How could a small protein grip a patch of greasy side chains bordered by charges? That was the problem posed by this site on a DUF2288 family protein from Verrucomicrobiaceae, where phenylalanine, valine and leucine lay among arginine and aspartate residues. Burying the nonpolar groups would shed water favorably, while burying an unpartnered charge would be costly.

The target sequence was: MSGPDDDKLRYQMLGDDGLTEEERLKKYTGPVSYDYLLGPLRNGVLVVVHEALDLAEVGMAFIRDDRKRVQAWLDEELLVKADEETFEKREGPEAYTAVVVSPFVLVR

We started from this 87-residue minibinder: GPSRLIRAELFLYYFDPEESDMSVEEVIELYSSVLRSLAERIKEEEDEEDREEAIDLFRKAYERAEKFAKKNGKYEEFLEFLRRILQ

Predicted complex (target, then binder):
């Protein structure tokens, strides 16, 4: 089942659309389906963001290469690489909110 | 734009093309995107240590992309892309 932003987010993964990454972050944040996430999940580039964190703030830290913040979040398990065996499947076209920071998809 | 070093580092650590359901062409495009990002960083980065790290990550990404492209019969396609990003 495809979410309303699935095609837009795929273009972000593949494309050079002439936007800065900050412009992409604002444009390519949105609801997505489980089906959209299968590729990133299997590729090891799907990152689950803890509810305590602001998804856009995490996206900007990746964009700005804030290594210390990103590493600290990983160390505290506030950011976790999704694993196909444990990632919870949800139904519906808007089951998750995702932000694309190529090549990663940040989700909750 | 600024640095993509953490994204390249995590990508190389986590990504396994053998477990991917992406097409061979899509995998090559993904590696190419990472390589382009690193090439741009190398050109723009004024800090010697960060530039050296970007070069190291570029080499690692290149080696993996080359190996994958050769294994899957797409080496010429990969080389054509490299020529374009290194113009």
């Amino acid at each position: 089942m495809s979410g309303p932003d699935d095609d837009k987010l795929r273009y972000q993964m593949l494309g050079d659309d002439g936007l800065t990454e900050e412009e992409r972050l604002k444009k390519y944040t949105g609801p997505v389906s489980y089906d959209y996430l299968l590729g990133p999940l299997r590729n090891g580039v799907l990152v689950v963001v803890h509810e305590a964190l602001d998804l856009a703030e995490v996206g900007m830290a990746f964009i700005r290469d804030d290594r210390k913040r990103v590493q600290a979040w990983l160390d505290e398990e506030l950011l976790v690489k999704a694993d196909e065996e444990t990632f919870e499947k949800r139904e519906g076209p808007e089951a998750y909110t995702a932000v694309v920071v190529s090549p990663f998809v940040l989700v909750r | 734009g600024p640095s993509r070093l953490i994204r390249a580092e995590l990508f190389l650590y986590y990504f396994d093309p053998e477990e991917s359901d992406m097409s061979v062409e899509e995998v090559i495009e993904l590696y190419s995107s990472v390589l382009r990002s690193l090439a741009e960083r190398i050109k723009e980065e004024e800090d010697e240590e960060d530039r050296e790290e970007a070069i190291d990550l570029f080499r690692k990404a290149y080696e993996r992309a080359e190996k994958f492209a050769k294994k899957n019969g797409k080496y010429e396609e990969f080389l054509e892309f490299l020529r374009r990003i290194l113009q």

Every structure and outcome here came from computation, with no laboratory measurement behind it. Mutations were always in the binder, and each variant was built on and compared with the best design so far, which I'll call the template.

## Positions 4 and 15

We began with lysine in place of Arg4 and leucine in place of Phe15. The arginine, in the first helix, formed a salt bridge with target Glu21, and the phenylalanine, in the following loop, rested on target Asn43. Following these mutations, predicted binding was worse than the template's. No reliable pose emerged, and either change could have been responsible.

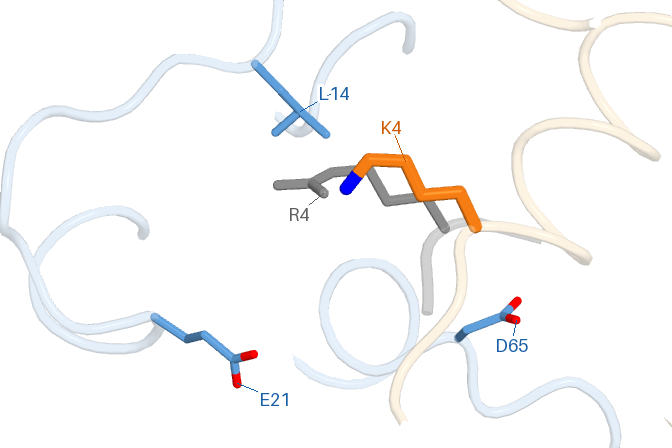
Lysine (orange) in place of Arg4 (gray), with target Leu14, Glu21 and Asp65 (blue). The close-ups each come from a single predicted structure, whose polar contacts are dashed; the text follows the consensus of the predictions, so the two can differ.

## Positions 6 and 33

Next came arginine in place of Ile6 and histidine in place of Ser33. Ile6 packed against target Asp65 and Val70, its backbone hydrogen-bonding to Asp65; Ser33, in the second helix, grazed target Ser102. Set against the template, this variant's modelled binding was far inferior, with no trustworthy pose. A long, charged arginine may have crowded the site, though histidine's part was untested.

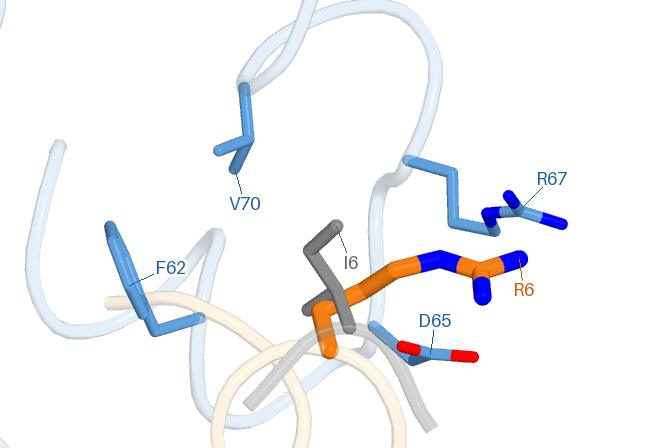
Arginine in place of Ile6, overlaid on the template's pose near target Phe62, Asp65 and Val70.

## Position 10

We then tried alanine in place of Leu10, which reached from the first helix to target Phe62, Leu74 and Phe104. For this variant, predicted affinity declined steeply. The complex could not be modelled confidently; presumably a methyl group left that hydrophobic space unfilled.

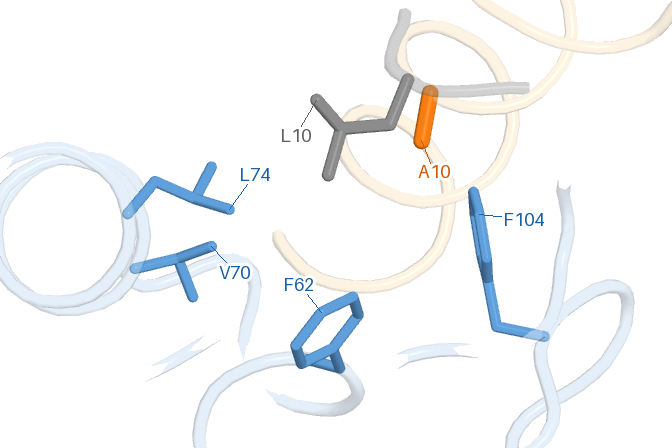
Alanine in place of Leu10, overlaid on the template's pose near target Phe62, Leu74 and Phe104.

## Position 21

In the loop, threonine in place of Asp21 altered a residue that packed and formed a salt bridge with target Arg42. The computed affinity came back lower. Without a dependable pose the cause remained open, though threonine's branched shape may have suited this loop poorly.

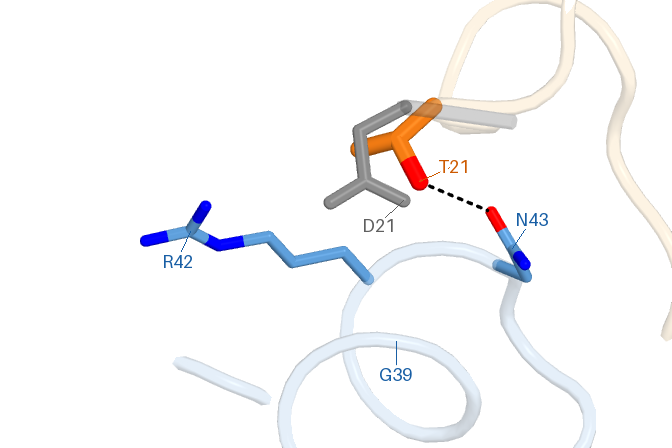
Threonine in place of Asp21, with target Arg42 and Asn43.

## Position 6

Now consider alanine in place of Ile6, the residue lying against target Asp65 and Val70. Predicted binding moved sharply upward, and this became the template. The pose shifted: Ala6 kept those contacts and reached target Phe62, while binder Tyr13 and Tyr14 met target Leu74, and Tyr14 hydrogen-bonded to the backbone of target Leu79. Binder Arg7 lost target Glu21, Phe62 and Phe104. The smaller side chain probably let the helix seat more snugly.

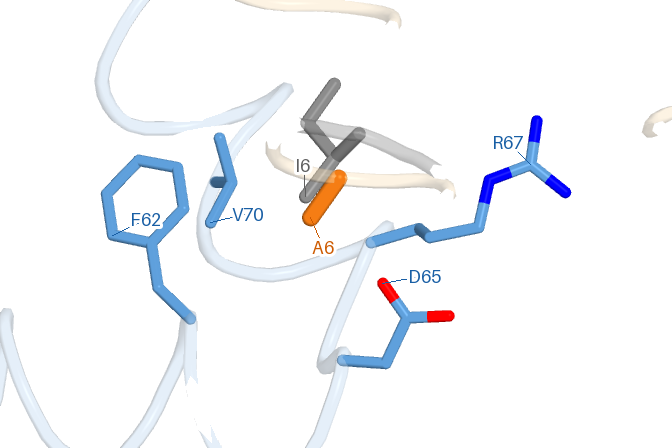
Alanine in place of Ile6, with target Phe62, Asp65, Arg67 and Val70.

## Position 20

With alanine aboard, we tried methionine in place of Ser20, a loop residue that touched target Asn43 and hydrogen-bonded to its backbone. After this mutation, the target was predicted to be bound far worse. The placement was uncertain, but methionine was bulkier and lacked a hydroxyl, and either could have mattered.

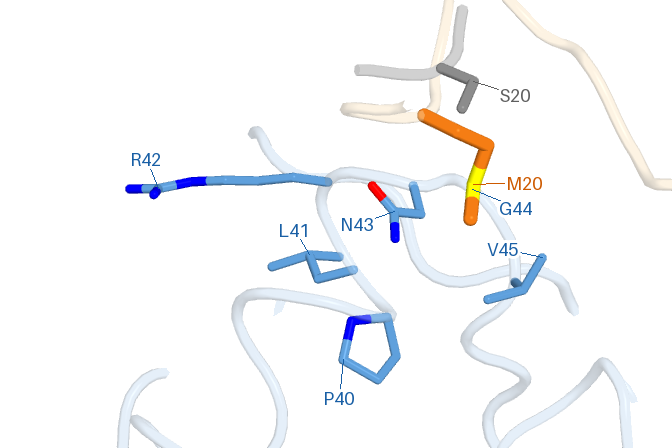
Methionine in place of Ser20, overlaid on the template's pose near target Arg42, Asn43 and Gly44.

## Position 10 again

Asparagine in place of Leu10 changed a side chain now packed on target Phe62 and Phe104. Beside the template, the variant's computed binding proved far poorer, and no convincing pose appeared. Asparagine approached leucine in size, but was polar. Together with alanine, it suggested that this spot needed nonpolar bulk.

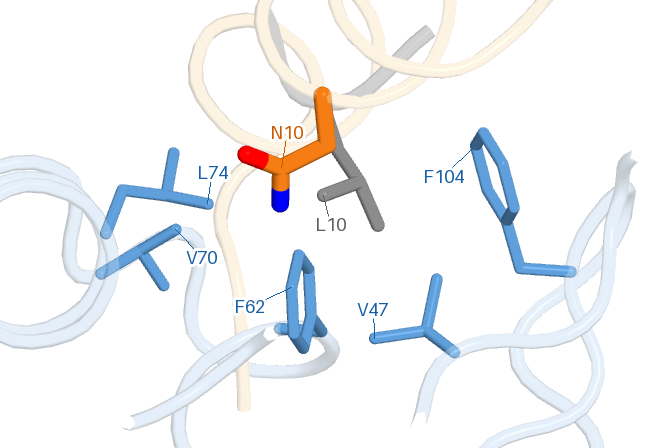
Asparagine in place of Leu10, overlaid on the template's pose near target Phe62 and Phe104.

## Position 9

One step back along the helix, we put lysine in place of Glu9, which lay against target Arg67 in a salt bridge. Here the predicted affinity fell heavily. The model settled on no firm pose, and repulsion between lysine and Arg67 was a plausible cause.

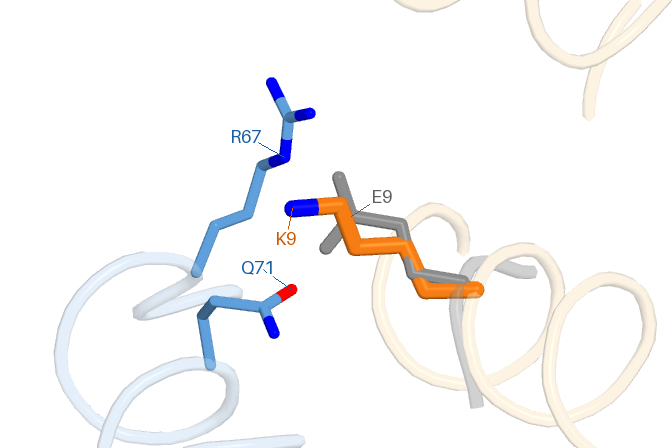
Lysine in place of Glu9, overlaid on the template's pose near target Arg67 and Gln71.

## Position 6 again

What about glutamate in place of Ala6, which nestled among target Phe62, Asp65 and Val70? The affinity prediction came out far down, without a reliable structure. Glutamate likely forced bulk and negative charge into a tight space beside Asp65, consistent with alanine's advantage over isoleucine.

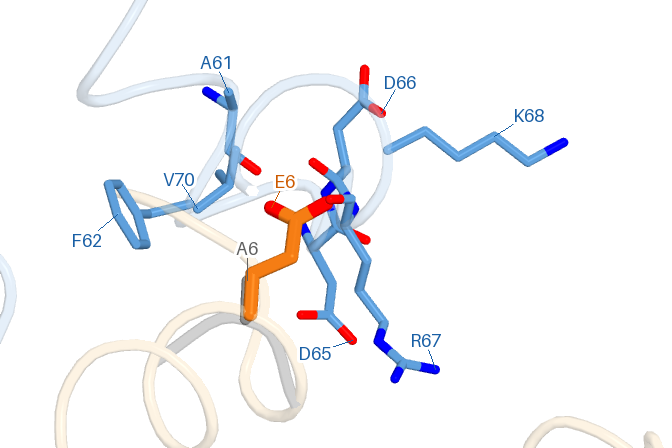
Glutamate in place of Ala6, overlaid on the template's pose near target Phe62, Asp65 and Val70.

## Position 5

Next door, we tried arginine in place of Leu5, which touched target Arg67 and made a backbone hydrogen bond to target Asp65. Modelled binding went steeply downward, and the pose was unresolved. As with lysine at position 9, a positive charge near Arg67 may have been the trouble.

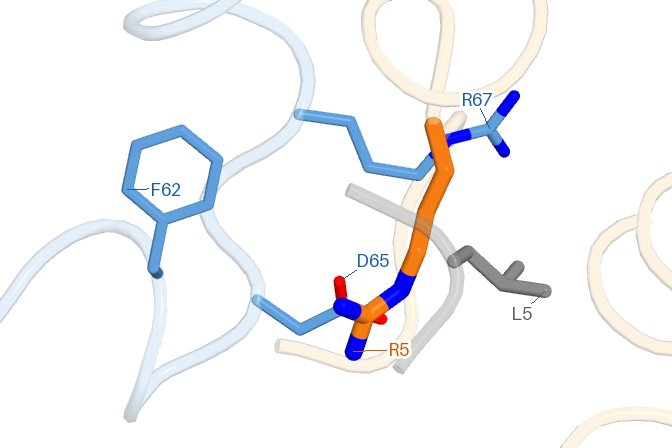
Arginine in place of Leu5, overlaid on the template's pose near target Asp65 and Arg67.

## Position 15

Leucine in place of Phe15 returned, this time alone, with the ring now resting on target Val45. Following the mutation, binding was expected to be far worse than the template's. No credible pose resulted. Leucine was still hydrophobic, so the ring's size or flatness probably mattered.

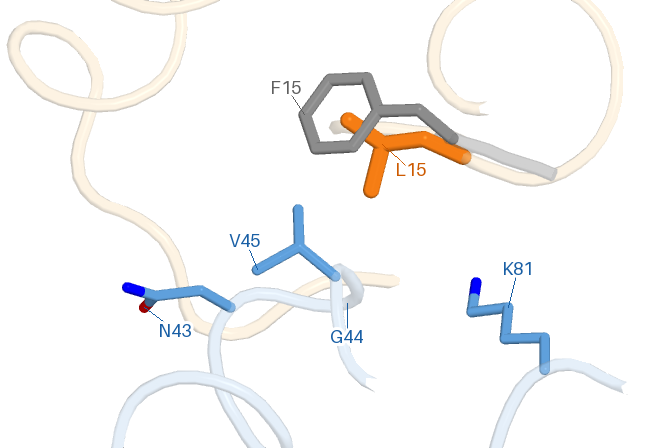
Leucine in place of Phe15, overlaid on the template's pose near target Asn43 and Val45.

## Position 22

Further along the loop came phenylalanine in place of Met22, which leaned on target Asn43. Compared with the template, this variant was far inferior in predicted binding. There was no secure pose to inspect, but a rigid ring may not have fitted where flexible methionine did.

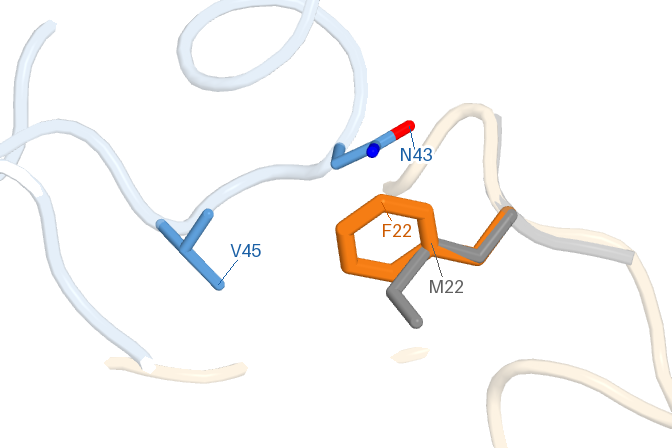
Phenylalanine in place of Met22, overlaid on the template's pose near target Asn43 and Val45.

## Position 14

At the first helix's end, we put leucine in place of Tyr14. The tyrosine touched target Leu74, Leu79, Val80 and Lys81, hydrogen-bonding to Leu79's backbone and, through its own backbone, to Lys81. Predicted affinity improved, giving us a new template. Leucine packed on target Val47 and Leu74 and kept the Lys81 bond. Binder Glu9 also reached target Gln71, and binder Tyr13 hydrogen-bonded to target Asp75. A compact aliphatic group apparently fitted this hollow better.

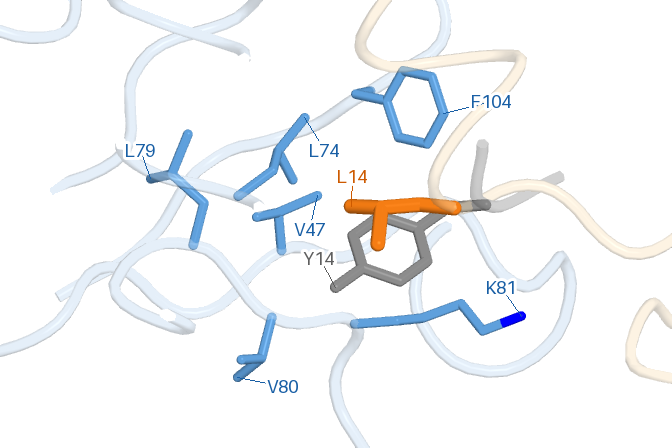
Leucine in place of Tyr14, with target Val47, Leu74, Leu79 and Lys81.

## Positions 14 and 20

We then combined isoleucine in place of Leu14, which sat on target Val47 and Leu74, with threonine in place of Ser20, the partner of target Asn43. The computed affinity registered a drop. Threonine preserved serine's contacts, whereas isoleucine packed on target Lys81 and Phe104 instead. Binder Arg4, Glu9 and Tyr13 lost their links to target Asp65, Gln71 and Asp75, respectively. Isoleucine's branching was a reasonable suspect, but neither mutation was isolated.

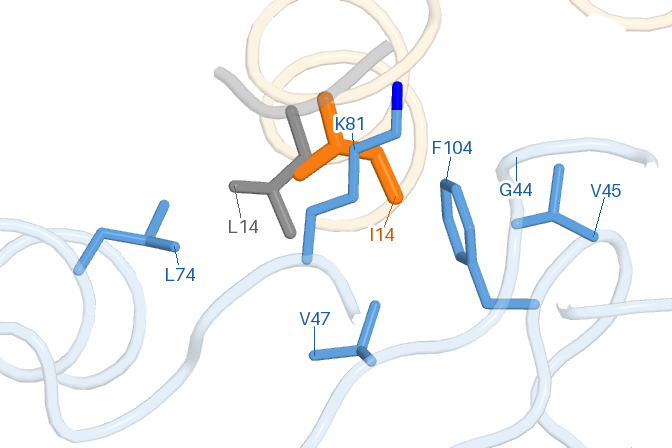
Isoleucine in place of Leu14, with target Val47, Leu74, Lys81 and Phe104.

## Positions 4 and 9

Another pair was serine in place of Arg4, whose backbone hydrogen-bonded to target Asp65, and isoleucine in place of Glu9, which touched target Gln71 and paired with target Arg67. The predicted direction for binding was upward, and both were carried forward. Serine only brushed Asp65, and isoleucine packed on Arg67, perhaps against its hydrocarbon stem. Binder Tyr13 gained a hydrogen bond to the backbone of target Leu74, although binder Asp21 and Arg41 neared like charges, target Glu84 and Arg67. Neither mutation could be credited alone, but Glu9's salt bridge appeared dispensable.

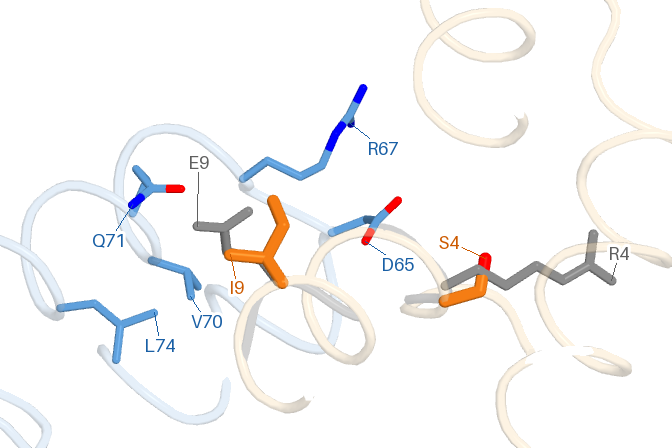
Isoleucine in place of Glu9 and serine in place of Arg4, with target Asp65, Arg67 and Gln71.

## Positions 15 and 21

Back in the loop, we tried histidine in place of Phe15, still on target Val45, and glutamate in place of Asp21, which now touched target Arg42 and shared a backbone hydrogen bond with it. With these mutations, the target was predicted to be bound worse. Histidine scarcely reached target Val45 and Phe104; glutamate touched Arg42 and stayed near target Glu84, but lost the backbone bond. Other contacts loosened, including binder Tyr13's with target Asp75. Either mutation might have unsettled the loop.

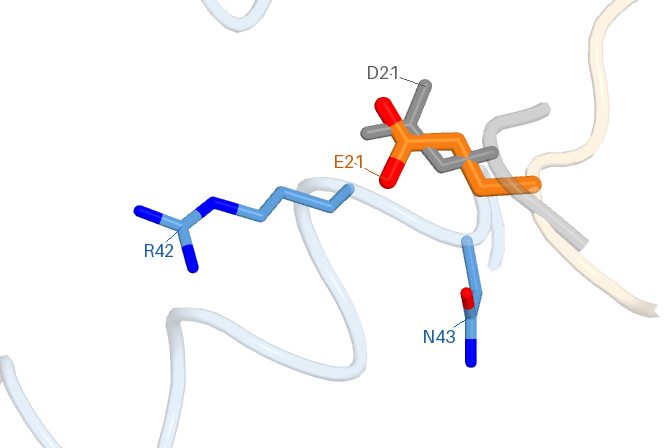
Glutamate in place of Asp21, with target Arg42 and Asn43.

## Position 21 again

Glycine in place of Asp21 removed a side chain that lay against target Arg42 and near target Glu84. In modelled binding, variant and template were about equal, so the template stayed. The backbone bond to Arg42 survived, while packing on Arg42 and binder Ser20's packing on target Asn43 disappeared. Relief from Glu84's charge may have offset those losses.

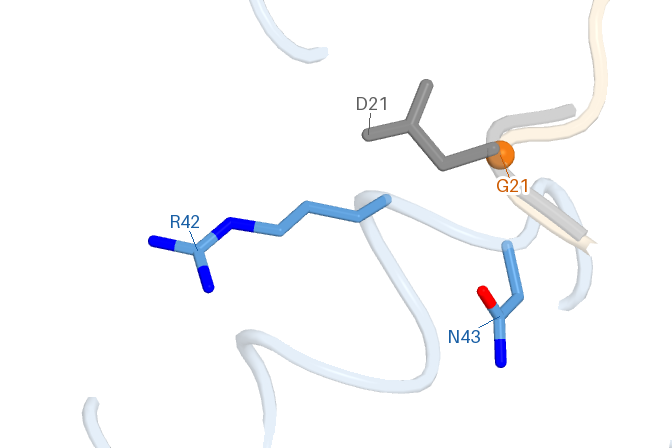
Glycine in place of Asp21, with target Arg42 and Asn43.

## What the target asked for

The best design carried Ser4, Ala6, Ile9 and Leu14. It had a confidently modelled interface and was predicted to bind far better than the starting design.

Its sequence was: GPSSLARAILFLYLFDPEESDMSVEEVIELYSSVLRSLAERIKEEEDEEDREEAIDLFRKAYERAEKFAKKNGKYEEFLEFLRRILQ

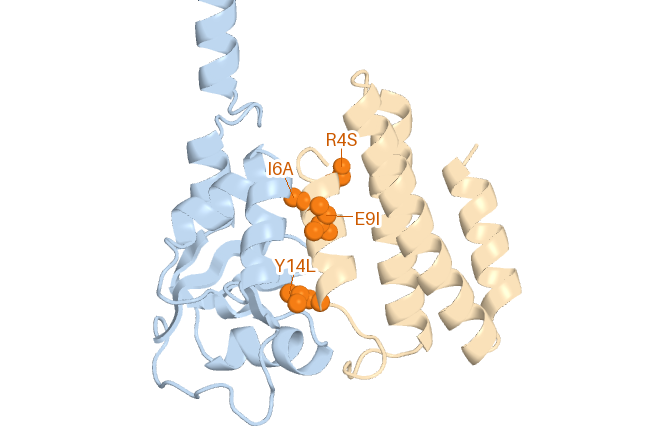
The final complex, with target in pale blue, binder in pale orange and side chains changed from the start as orange spheres.

The predictions favored a closely seated first helix: small alanine at position 6 beside target Phe62 and Asp65, leucine at 10 on target Phe62, Leu74 and Phe104, and leucine at 14 reaching target Val47. Binder Tyr13 added hydrogen bonds, and isoleucine at 9, tested only alongside Ser4, suited target Arg67.

In the loop, they favored phenylalanine at 15 on target Val45, with small, polar Ser20 and flexible Met22 against target Asn43. Position 21 could spare its side chain when its backbone still held target Arg42, though threonine had fared poorly there.

They disfavored bulk or charge at 6, small or polar residues at 10, and positive charges at 5 or 9, next to target Arg67.